The binder covers a surface of a Hyphomicrobiales MqsR family toxin, from a type II toxin-antitoxin system, that is made up of a loop bearing a phenylalanine, a stretch of strands and the start of a helix.

Target sequence: MEKRRPTYDLNAIKAAIGSVETLAITTSALRSAVALGFDRAGIAETINAIDRRMFVKSMTTFADHRMWQDVYHVPARGFILYVKFQADVMTEFAVISFKEQ

Starting binder, a 77-residue miniprotein: PSPEMRELLGRLAALVRAGASNAEVRRFLDEFLRTVTDPEARDATEDFIDILEAFPRLRVVEVPSAGPPEFQFERRR

This is the structural model for those sequences.
Amino acid sequence: MEKRRPTYDLNAIKAAIGSVETLAITTSALRSAVALGFDRAGIAETINAIDRRMFVKSMTTFADHRMWQDVYHVPARGFILYVKFQADVMTEFAVISFKEQ
Amino acid sequence: PSPEMRELLGRLAALVRAGASNAEVRRFLDEFLRTVTDPEARDATEDFIDILEAFPRLRVVEVPSAGPPEFQFERRR
Repeated sequence: MEKRRPTYDLNAIKAAIGSVETLAITTSALRSAVALGFDRAGIAETINAIDRRMFVKSMTTFADHRMWQDVYHVPARGFILYVKFQADVMTEFAVISFKEQ
Repeated sequence: PSPEMRELLGRLAALVRAGASNAEVRRFLDEFLRTVTDPEARDATEDFIDILEAFPRLRVVEVPSAGPPEFQFERRR
């Protein structure tokens, strides 16, 4: 299921995970980011640079149809990145994807 | 659903019904991901892995389904 509105507040995402110290990211997303030359600081900088215009869609997960993921297409370092966020009941955020679009 | 999708969902349901820990579920998913060839089954496997890794306070539970096994995540006790 998809919608054209964000499920999560972008400023809340940035506040929660937008620094090296607070970055929460899956192993697969981190591996993809490292393959493109991003370290944890670069990922955090990229997250803080996201604006609302970069939002693409929100979609539910296969594993739990109640969980939503927000997708952004983010220009950074010559790439157009596919960056995807999810939260646990709106209290914890994580980067689920960080890869070339 | 594809044979690999049925295998994924069936084996996951069996683990959940047996009371498998998050570590046991994760180990199965990692193993399954290494050999899966069907794109749909791969994507589903990755969804489960991503959520378990991102939110270690959640666990997989089975929910009622008229068709193939279905799941949700709920807070661990």

Helices 1 and 3 of the binder gather around F62 of the target loop, and its second strand follows that loop from A63 to M67. Helix 3 continues to target T26, T27 and S28, and the binder loop after it lies on the target strands between Q86 and A94. All structures and outcomes here come from computation, and none from experiment. Each mutant is made from the running best, initially the starting design, and compared with it.

## Mutant 1: Q72Y

Q72, on the binder's second strand, lies against target D64 and R66 and hydrogen bonds to R66. With tyrosine here, the modelled interaction gets weaker. The ring touches the same residues but makes no hydrogen bond, which may account for the loss.

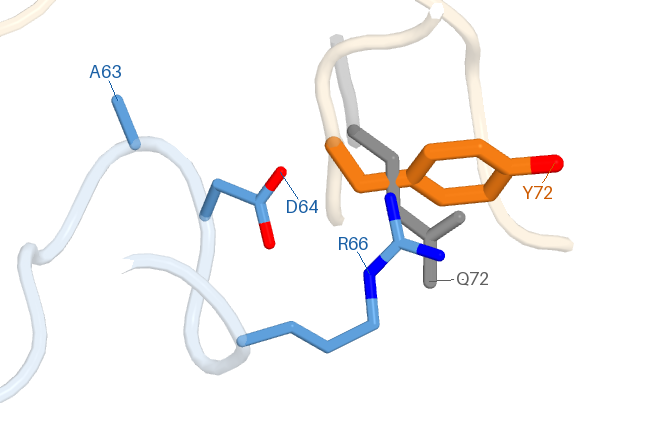
Q72Y with the old side chain in gray, the new one in orange, and target A63, D64 and R66 in blue. The close-ups each come from a single predicted structure, whose polar contacts are dashed; the text counts only contacts that most of the models share.

## Mutant 2: F71W

The neighbouring binder residue, F71, only grazes target A63 and D64. Tryptophan underperforms badly in silico, and the binder can no longer be placed reliably on the target. The larger ring may not fit, though such light contacts offer little evidence.

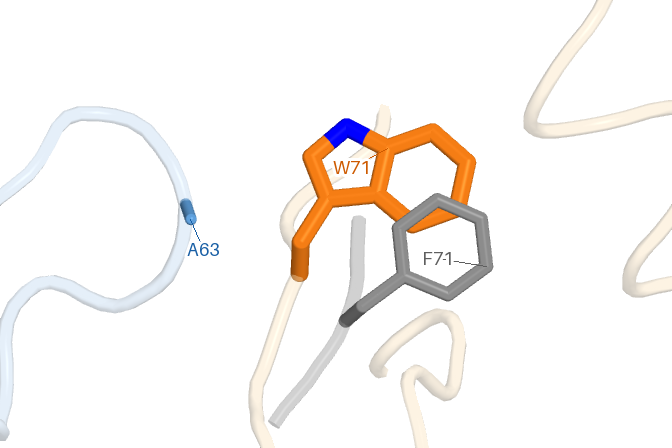
F71W beside target A63.

## Mutant 3: A44I

A44, in binder helix 3, rests on target F62. Isoleucine leaves predicted affinity about the same and is not kept. It still touches F62, but binder M5, D47 and F48 lose their contacts with that residue, so the extra bulk seems to trade one interaction for others.

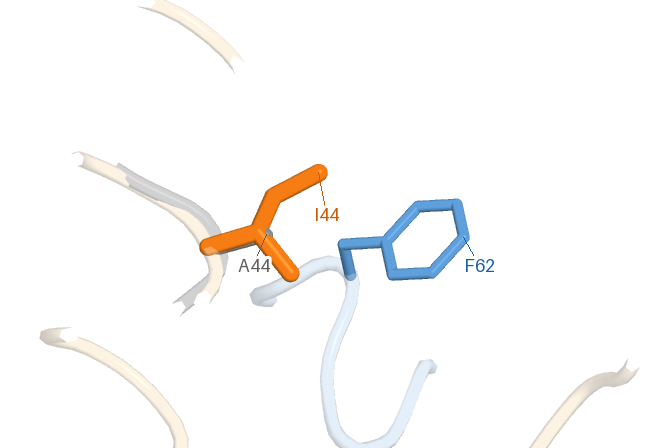
A44I beside target F62.

## Mutant 4: Q72K

Lysine replaces the glutamine that touches target D64 and hydrogen bonds to R66. The edit is expected to reduce affinity sharply, and no dependable binding mode emerges. Losing the amide's hydrogen bond may contribute, but the size of the drop is unexplained.

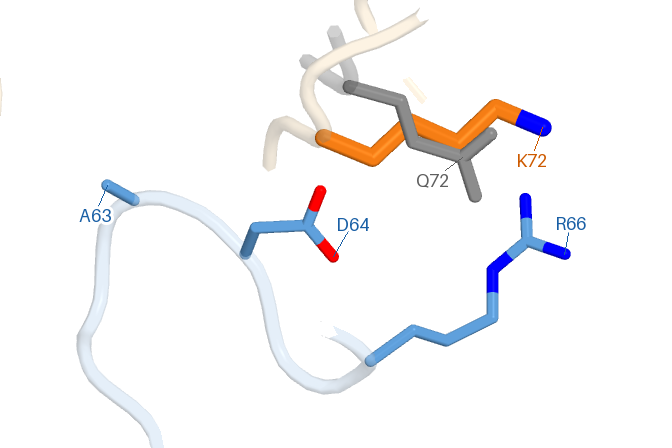
Q72K with target A63, D64 and R66.

## Mutant 5: F55V/R57K

In the binder loop, F55 spreads over target Q86, A87, D88, E92 and A94, while R57 forms a salt bridge with E92. The modelled interaction gets far weaker, leaving the binder's position uncertain. Valine probably cannot cover what the ring did, although the lysine may share the blame.

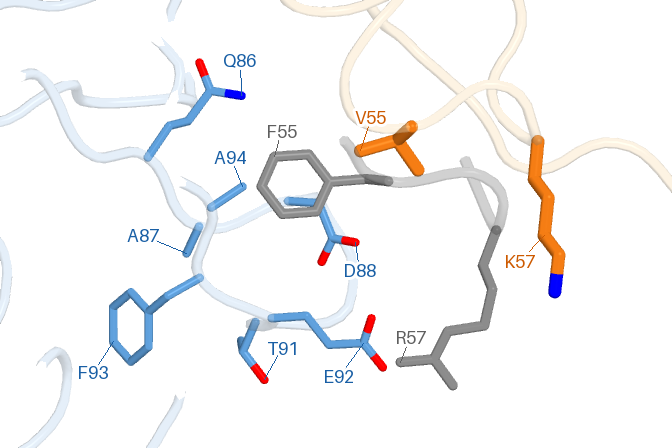
F55V/R57K with target residues including Q86, D88, E92 and A94.

## Mutant 6: F55W

Here F55 alone changes, putting a larger ring on the same target strands. The mutant performs about level with the running best in silico and is set aside. Tryptophan retains the packing and adds a hydrogen bond to the backbone of target E92. Meanwhile binder I51 leaves target T61 and binder F73 leaves target M67, which may cancel the gain.

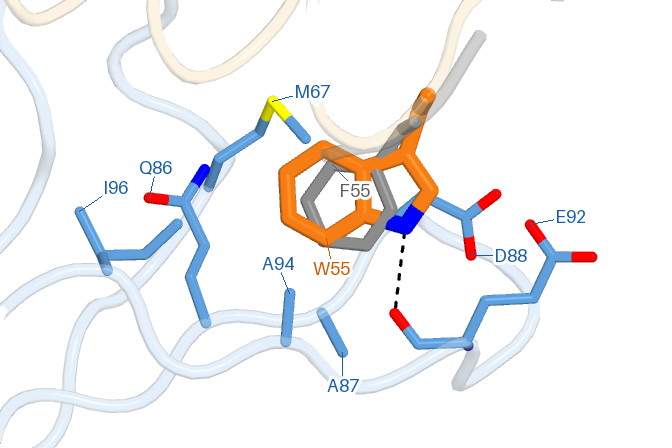
F55W among target Q86, A87, D88, E92 and A94.

## Mutant 7: I51R/Q72W

I51, in binder helix 3, sits against target T61 and M67, and Q72 supplies the hydrogen bond to target R66. A large loss of affinity is predicted for the pair, with no trustworthy model of the complex. Putting a charge at a packed position could be responsible, as could replacing the amide with a bulky ring.

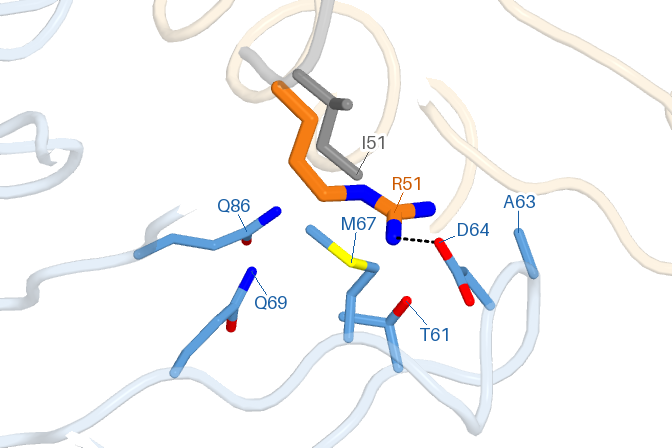
I51R with nearby target residues, including T61, A63 and M67.

## Mutant 8: G10D/V60L

Neither G10, in binder helix 1, nor V60, in its first strand, has a steady contact with the target. The mutant outperforms the starting design in silico and becomes the running best, carrying both edits forward. The new side chains make no steady contact either, so direct contacts do not explain the gain. Replacing a helical glycine or improving internal packing might steady the fold.

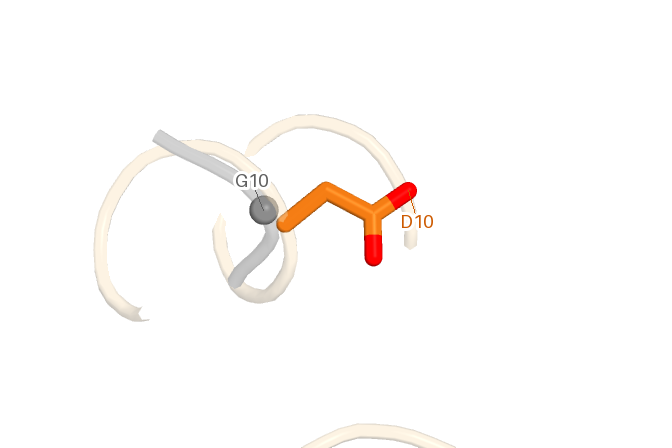
G10D, with no target residue near enough to draw.

## Mutant 9: F55H/Q72D

In the new running best, F55 covers target Q86, A87, D88 and A94, and Q72 still meets target D64 and R66. These edits weaken the modelled interaction greatly, and the binder finds no convincing placement. Histidine is smaller and more polar than phenylalanine, and aspartate brings a negative charge near target D64; either could be costly.

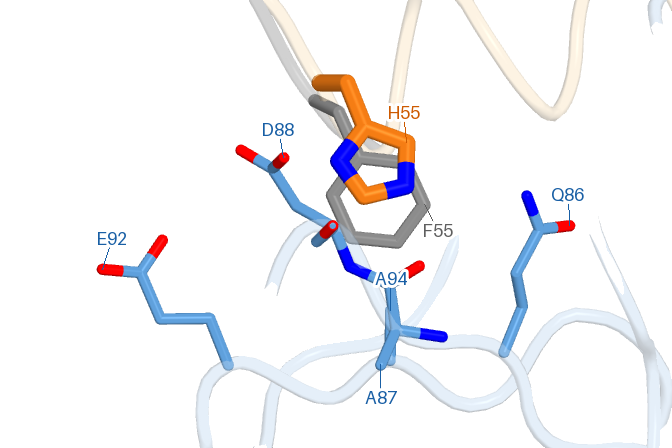
F55H laid onto the earlier design's pose, with target Q86, A87, D88, E92 and A94.

## Mutant 10: D47Y/D50A

Both aspartates lie in binder helix 3, where D47 hydrogen bonds to the backbone of target F62 and D50 currently touches target I96. In silico, the mutant underperforms by a wide margin and gives no reliable interface. Removing the carboxylates plausibly costs polar interactions, but the two effects cannot be separated.

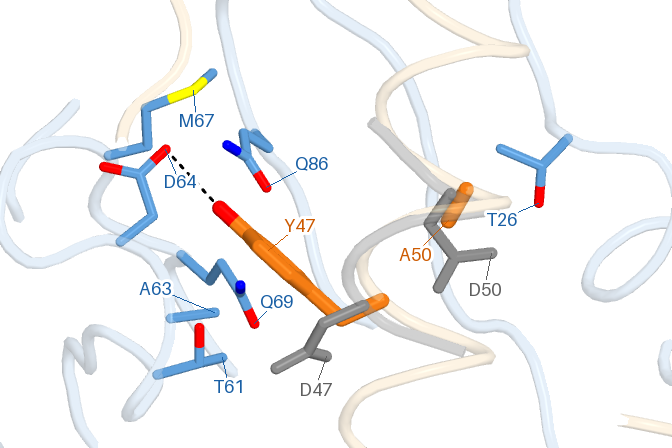
D47Y/D50A with target residues including T26, T61, A63 and Q69.

## Mutant 11: E53R

Binder E53 lies against target T26 and T27, hydrogen bonding to both the backbone and side chain of T27. Arginine is expected to reduce affinity severely, and the complex becomes poorly defined. A likely reason is that a hydrogen bond donor cannot replace an acceptor at the start of a helix, where backbone NH groups favor negative charge.

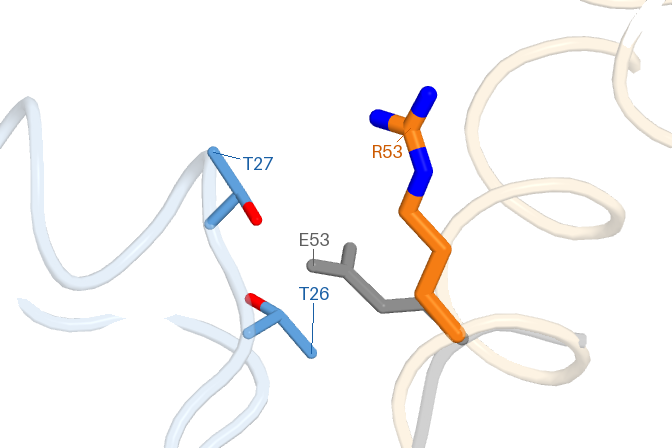
E53R next to target T26 and T27.

## Mutant 12: D47I

Isoleucine replaces the aspartate that bonds to the backbone of target F62. The modelled interaction becomes much weaker, with no settled arrangement of the two chains. A branched hydrocarbon cannot accept that hydrogen bond and probably leaves the target loop's backbone without a partner.

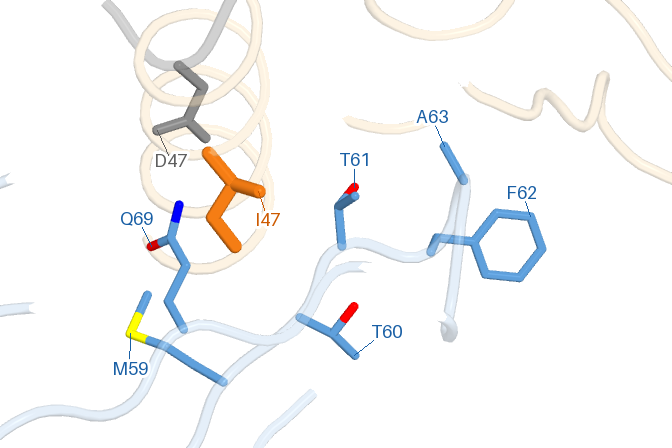
D47I alongside target M59 through A63 and Q69.

## Mutant 13: D47E

The same aspartate, with its bond to the backbone of target F62, is lengthened by a methylene. This is expected to enhance affinity greatly, and D47E joins G10D/V60L in the running best. Glutamate hydrogen bonds to the backbones of target F62 and A63 and packs against T61 and F62. Elsewhere, binder D50 regains target T26, while binder I51 loses target M67. The extra reach probably seats the carboxylate better against the loop.

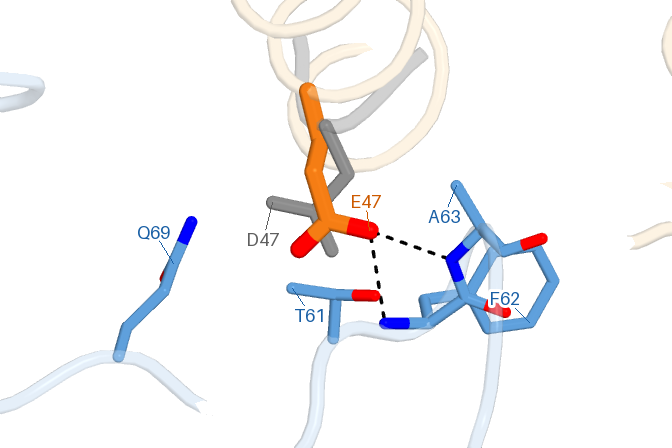
D47E with target T61, F62, A63 and Q69.

## Mutant 14: I51G/F55N

I51 now touches only target T61, and F55 remains on the target strands. The double mutant falls far below the running best in silico, and its docking is uncertain. Both edits remove hydrophobic surface, and glycine may also loosen helix 3, so either could drive the loss.

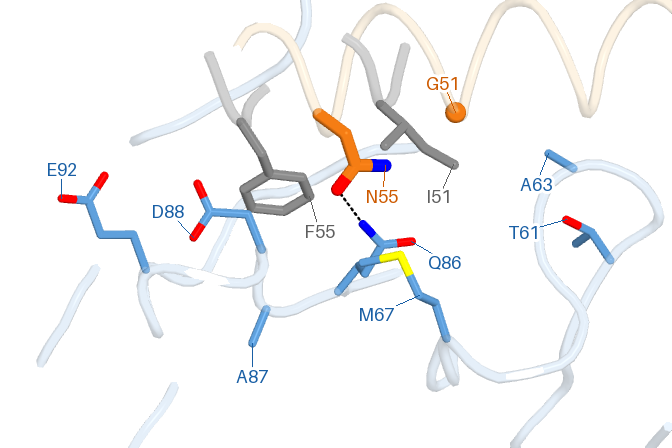
I51G/F55N with target residues including T61, M67, Q86 and D88.

## Mutant 15: A54L

A54, at the end of binder helix 3, just brushes target T26, A94 and I96. With leucine, the modelled interaction gets far weaker. It does pack against these residues, and binder I51 recovers target M67, but binder D50, E53 and F55 lose packing on target I96, T27 and A94, respectively. Leucine appears to act as a wedge, lifting its neighbours off the surface.

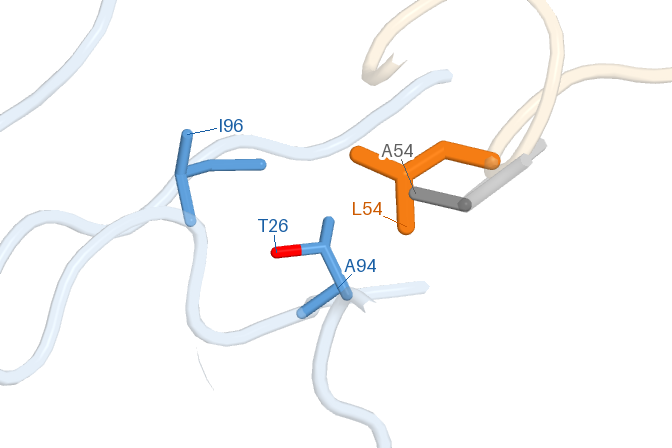
A54L facing target T26, A94 and I96.

## Mutant 16: R57K/F73L

R57 pairs with target E92, while F73 rests on target A63 and M67 and hydrogen bonds through its backbone to D64 and R66. Predicted affinity drops steeply. Lysine makes no steady contact, and leucine keeps the packing and adds target D64 but loses the bond to R66. Binder I51, L60 and Q72 gain contacts with target A63, as binder L9, D50 and F55 lose target F62, T26 and A94, respectively. This suggests a shift of the whole binder, which cannot be assigned to either edit.

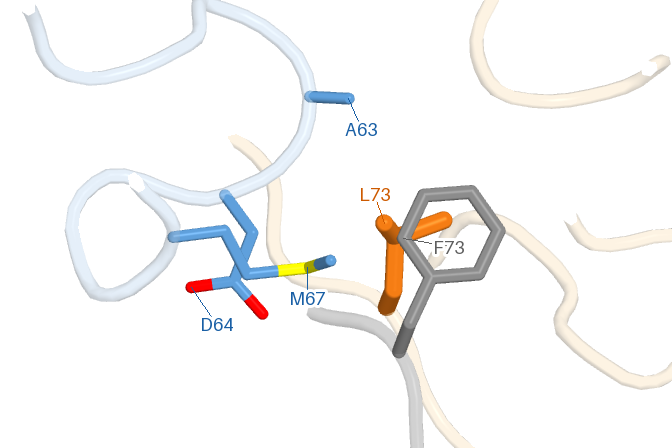
F73L with target A63, D64 and M67.

## Mutant 17: R57G/Q72R

These edits replace the binder's salt-bridge partner for target E92 and the glutamine bonded to target R66. The modelled interaction is essentially unchanged, and neither edit is kept. Glycine has no steady contact, and arginine touches target D64 while lying near the like charge of R66. Binder I51 also regains target M67. The salt bridge may be dispensable, or the new contacts may offset its loss.

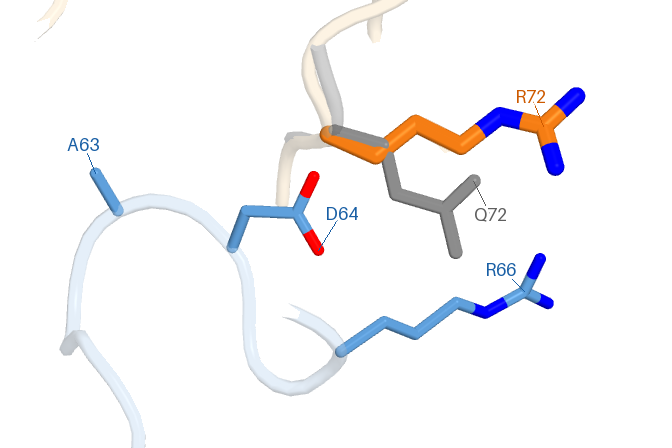
Q72R near target A63, D64 and R66.

## Mutant 18: L9E/D50I

L9, in binder helix 1, leans on target F62, while D50 touches target T26 and I96 and hydrogen bonds to S28. The mutant underperforms heavily in silico. Glutamate scarcely reaches F62 and isoleucine keeps only I96, although binder I51 returns to target M67. Poorer hydrophobic cover for F62 and the missing bond to S28 are both plausible causes.

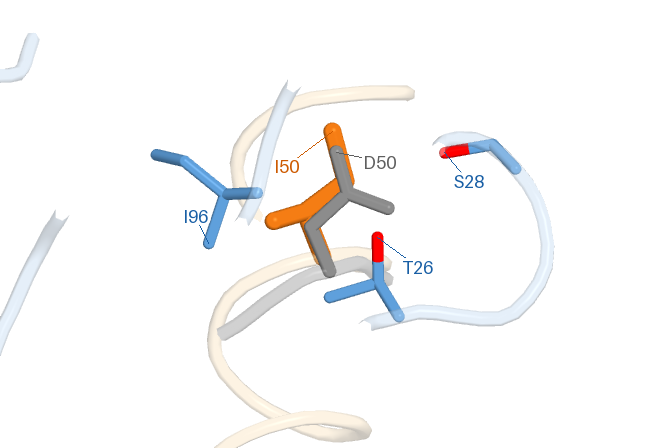
D50I with target T26, S28 and I96.

## What this target wants from a binder

The best design overall is mutant 13, which carries G10D/D47E/V60L. It far outperforms the starting design in silico, and its interface is predicted with confidence.

Final sequence: PSPEMRELLDRLAALVRAGASNAEVRRFLDEFLRTVTDPEARDATEEFIDILEAFPRLRLVEVPSAGPPEFQFERRR

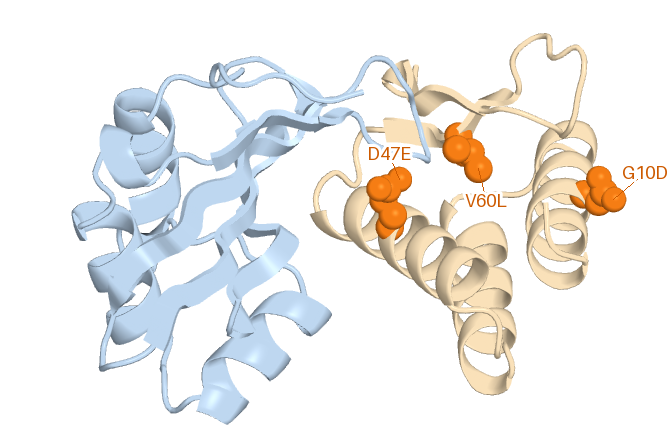
The final complex, with the target in pale blue, the binder in pale orange and side chains that differ from the start as orange spheres.

The predictions favor carboxylates that reach the target's backbone. Glutamate at binder position 47 engages target F62 and A63 and is the clearest gain from a single edit, while binder E53 does a similar job at target T27. Binder D50, bonded to target S28, also seems worth keeping, though it is only changed alongside other edits.

Around these polar contacts, the models favor hydrophobic packing: binder M5, L9, A44 and F48 around target F62, I51 on target T61, and F73 on target A63 and M67. Position 55 appears to want a large aromatic ring over the target strands, with phenylalanine and tryptophan about equal. Nearby, binder L58 touches target D88 and binder R75 forms a salt bridge with it, though neither is tested. Glutamine is unsurpassed at position 72, and G10D/V60L helps as a pair without steady target contact.

The predictions argue against extra bulk at binder positions 54 and 71, a hydrophobic side chain at 47 and a positive charge at 53. Larger side chains at 44, 54 and 55 all cost contacts elsewhere, so a residue that adds contacts of its own is no predicted gain when it displaces those of its neighbours.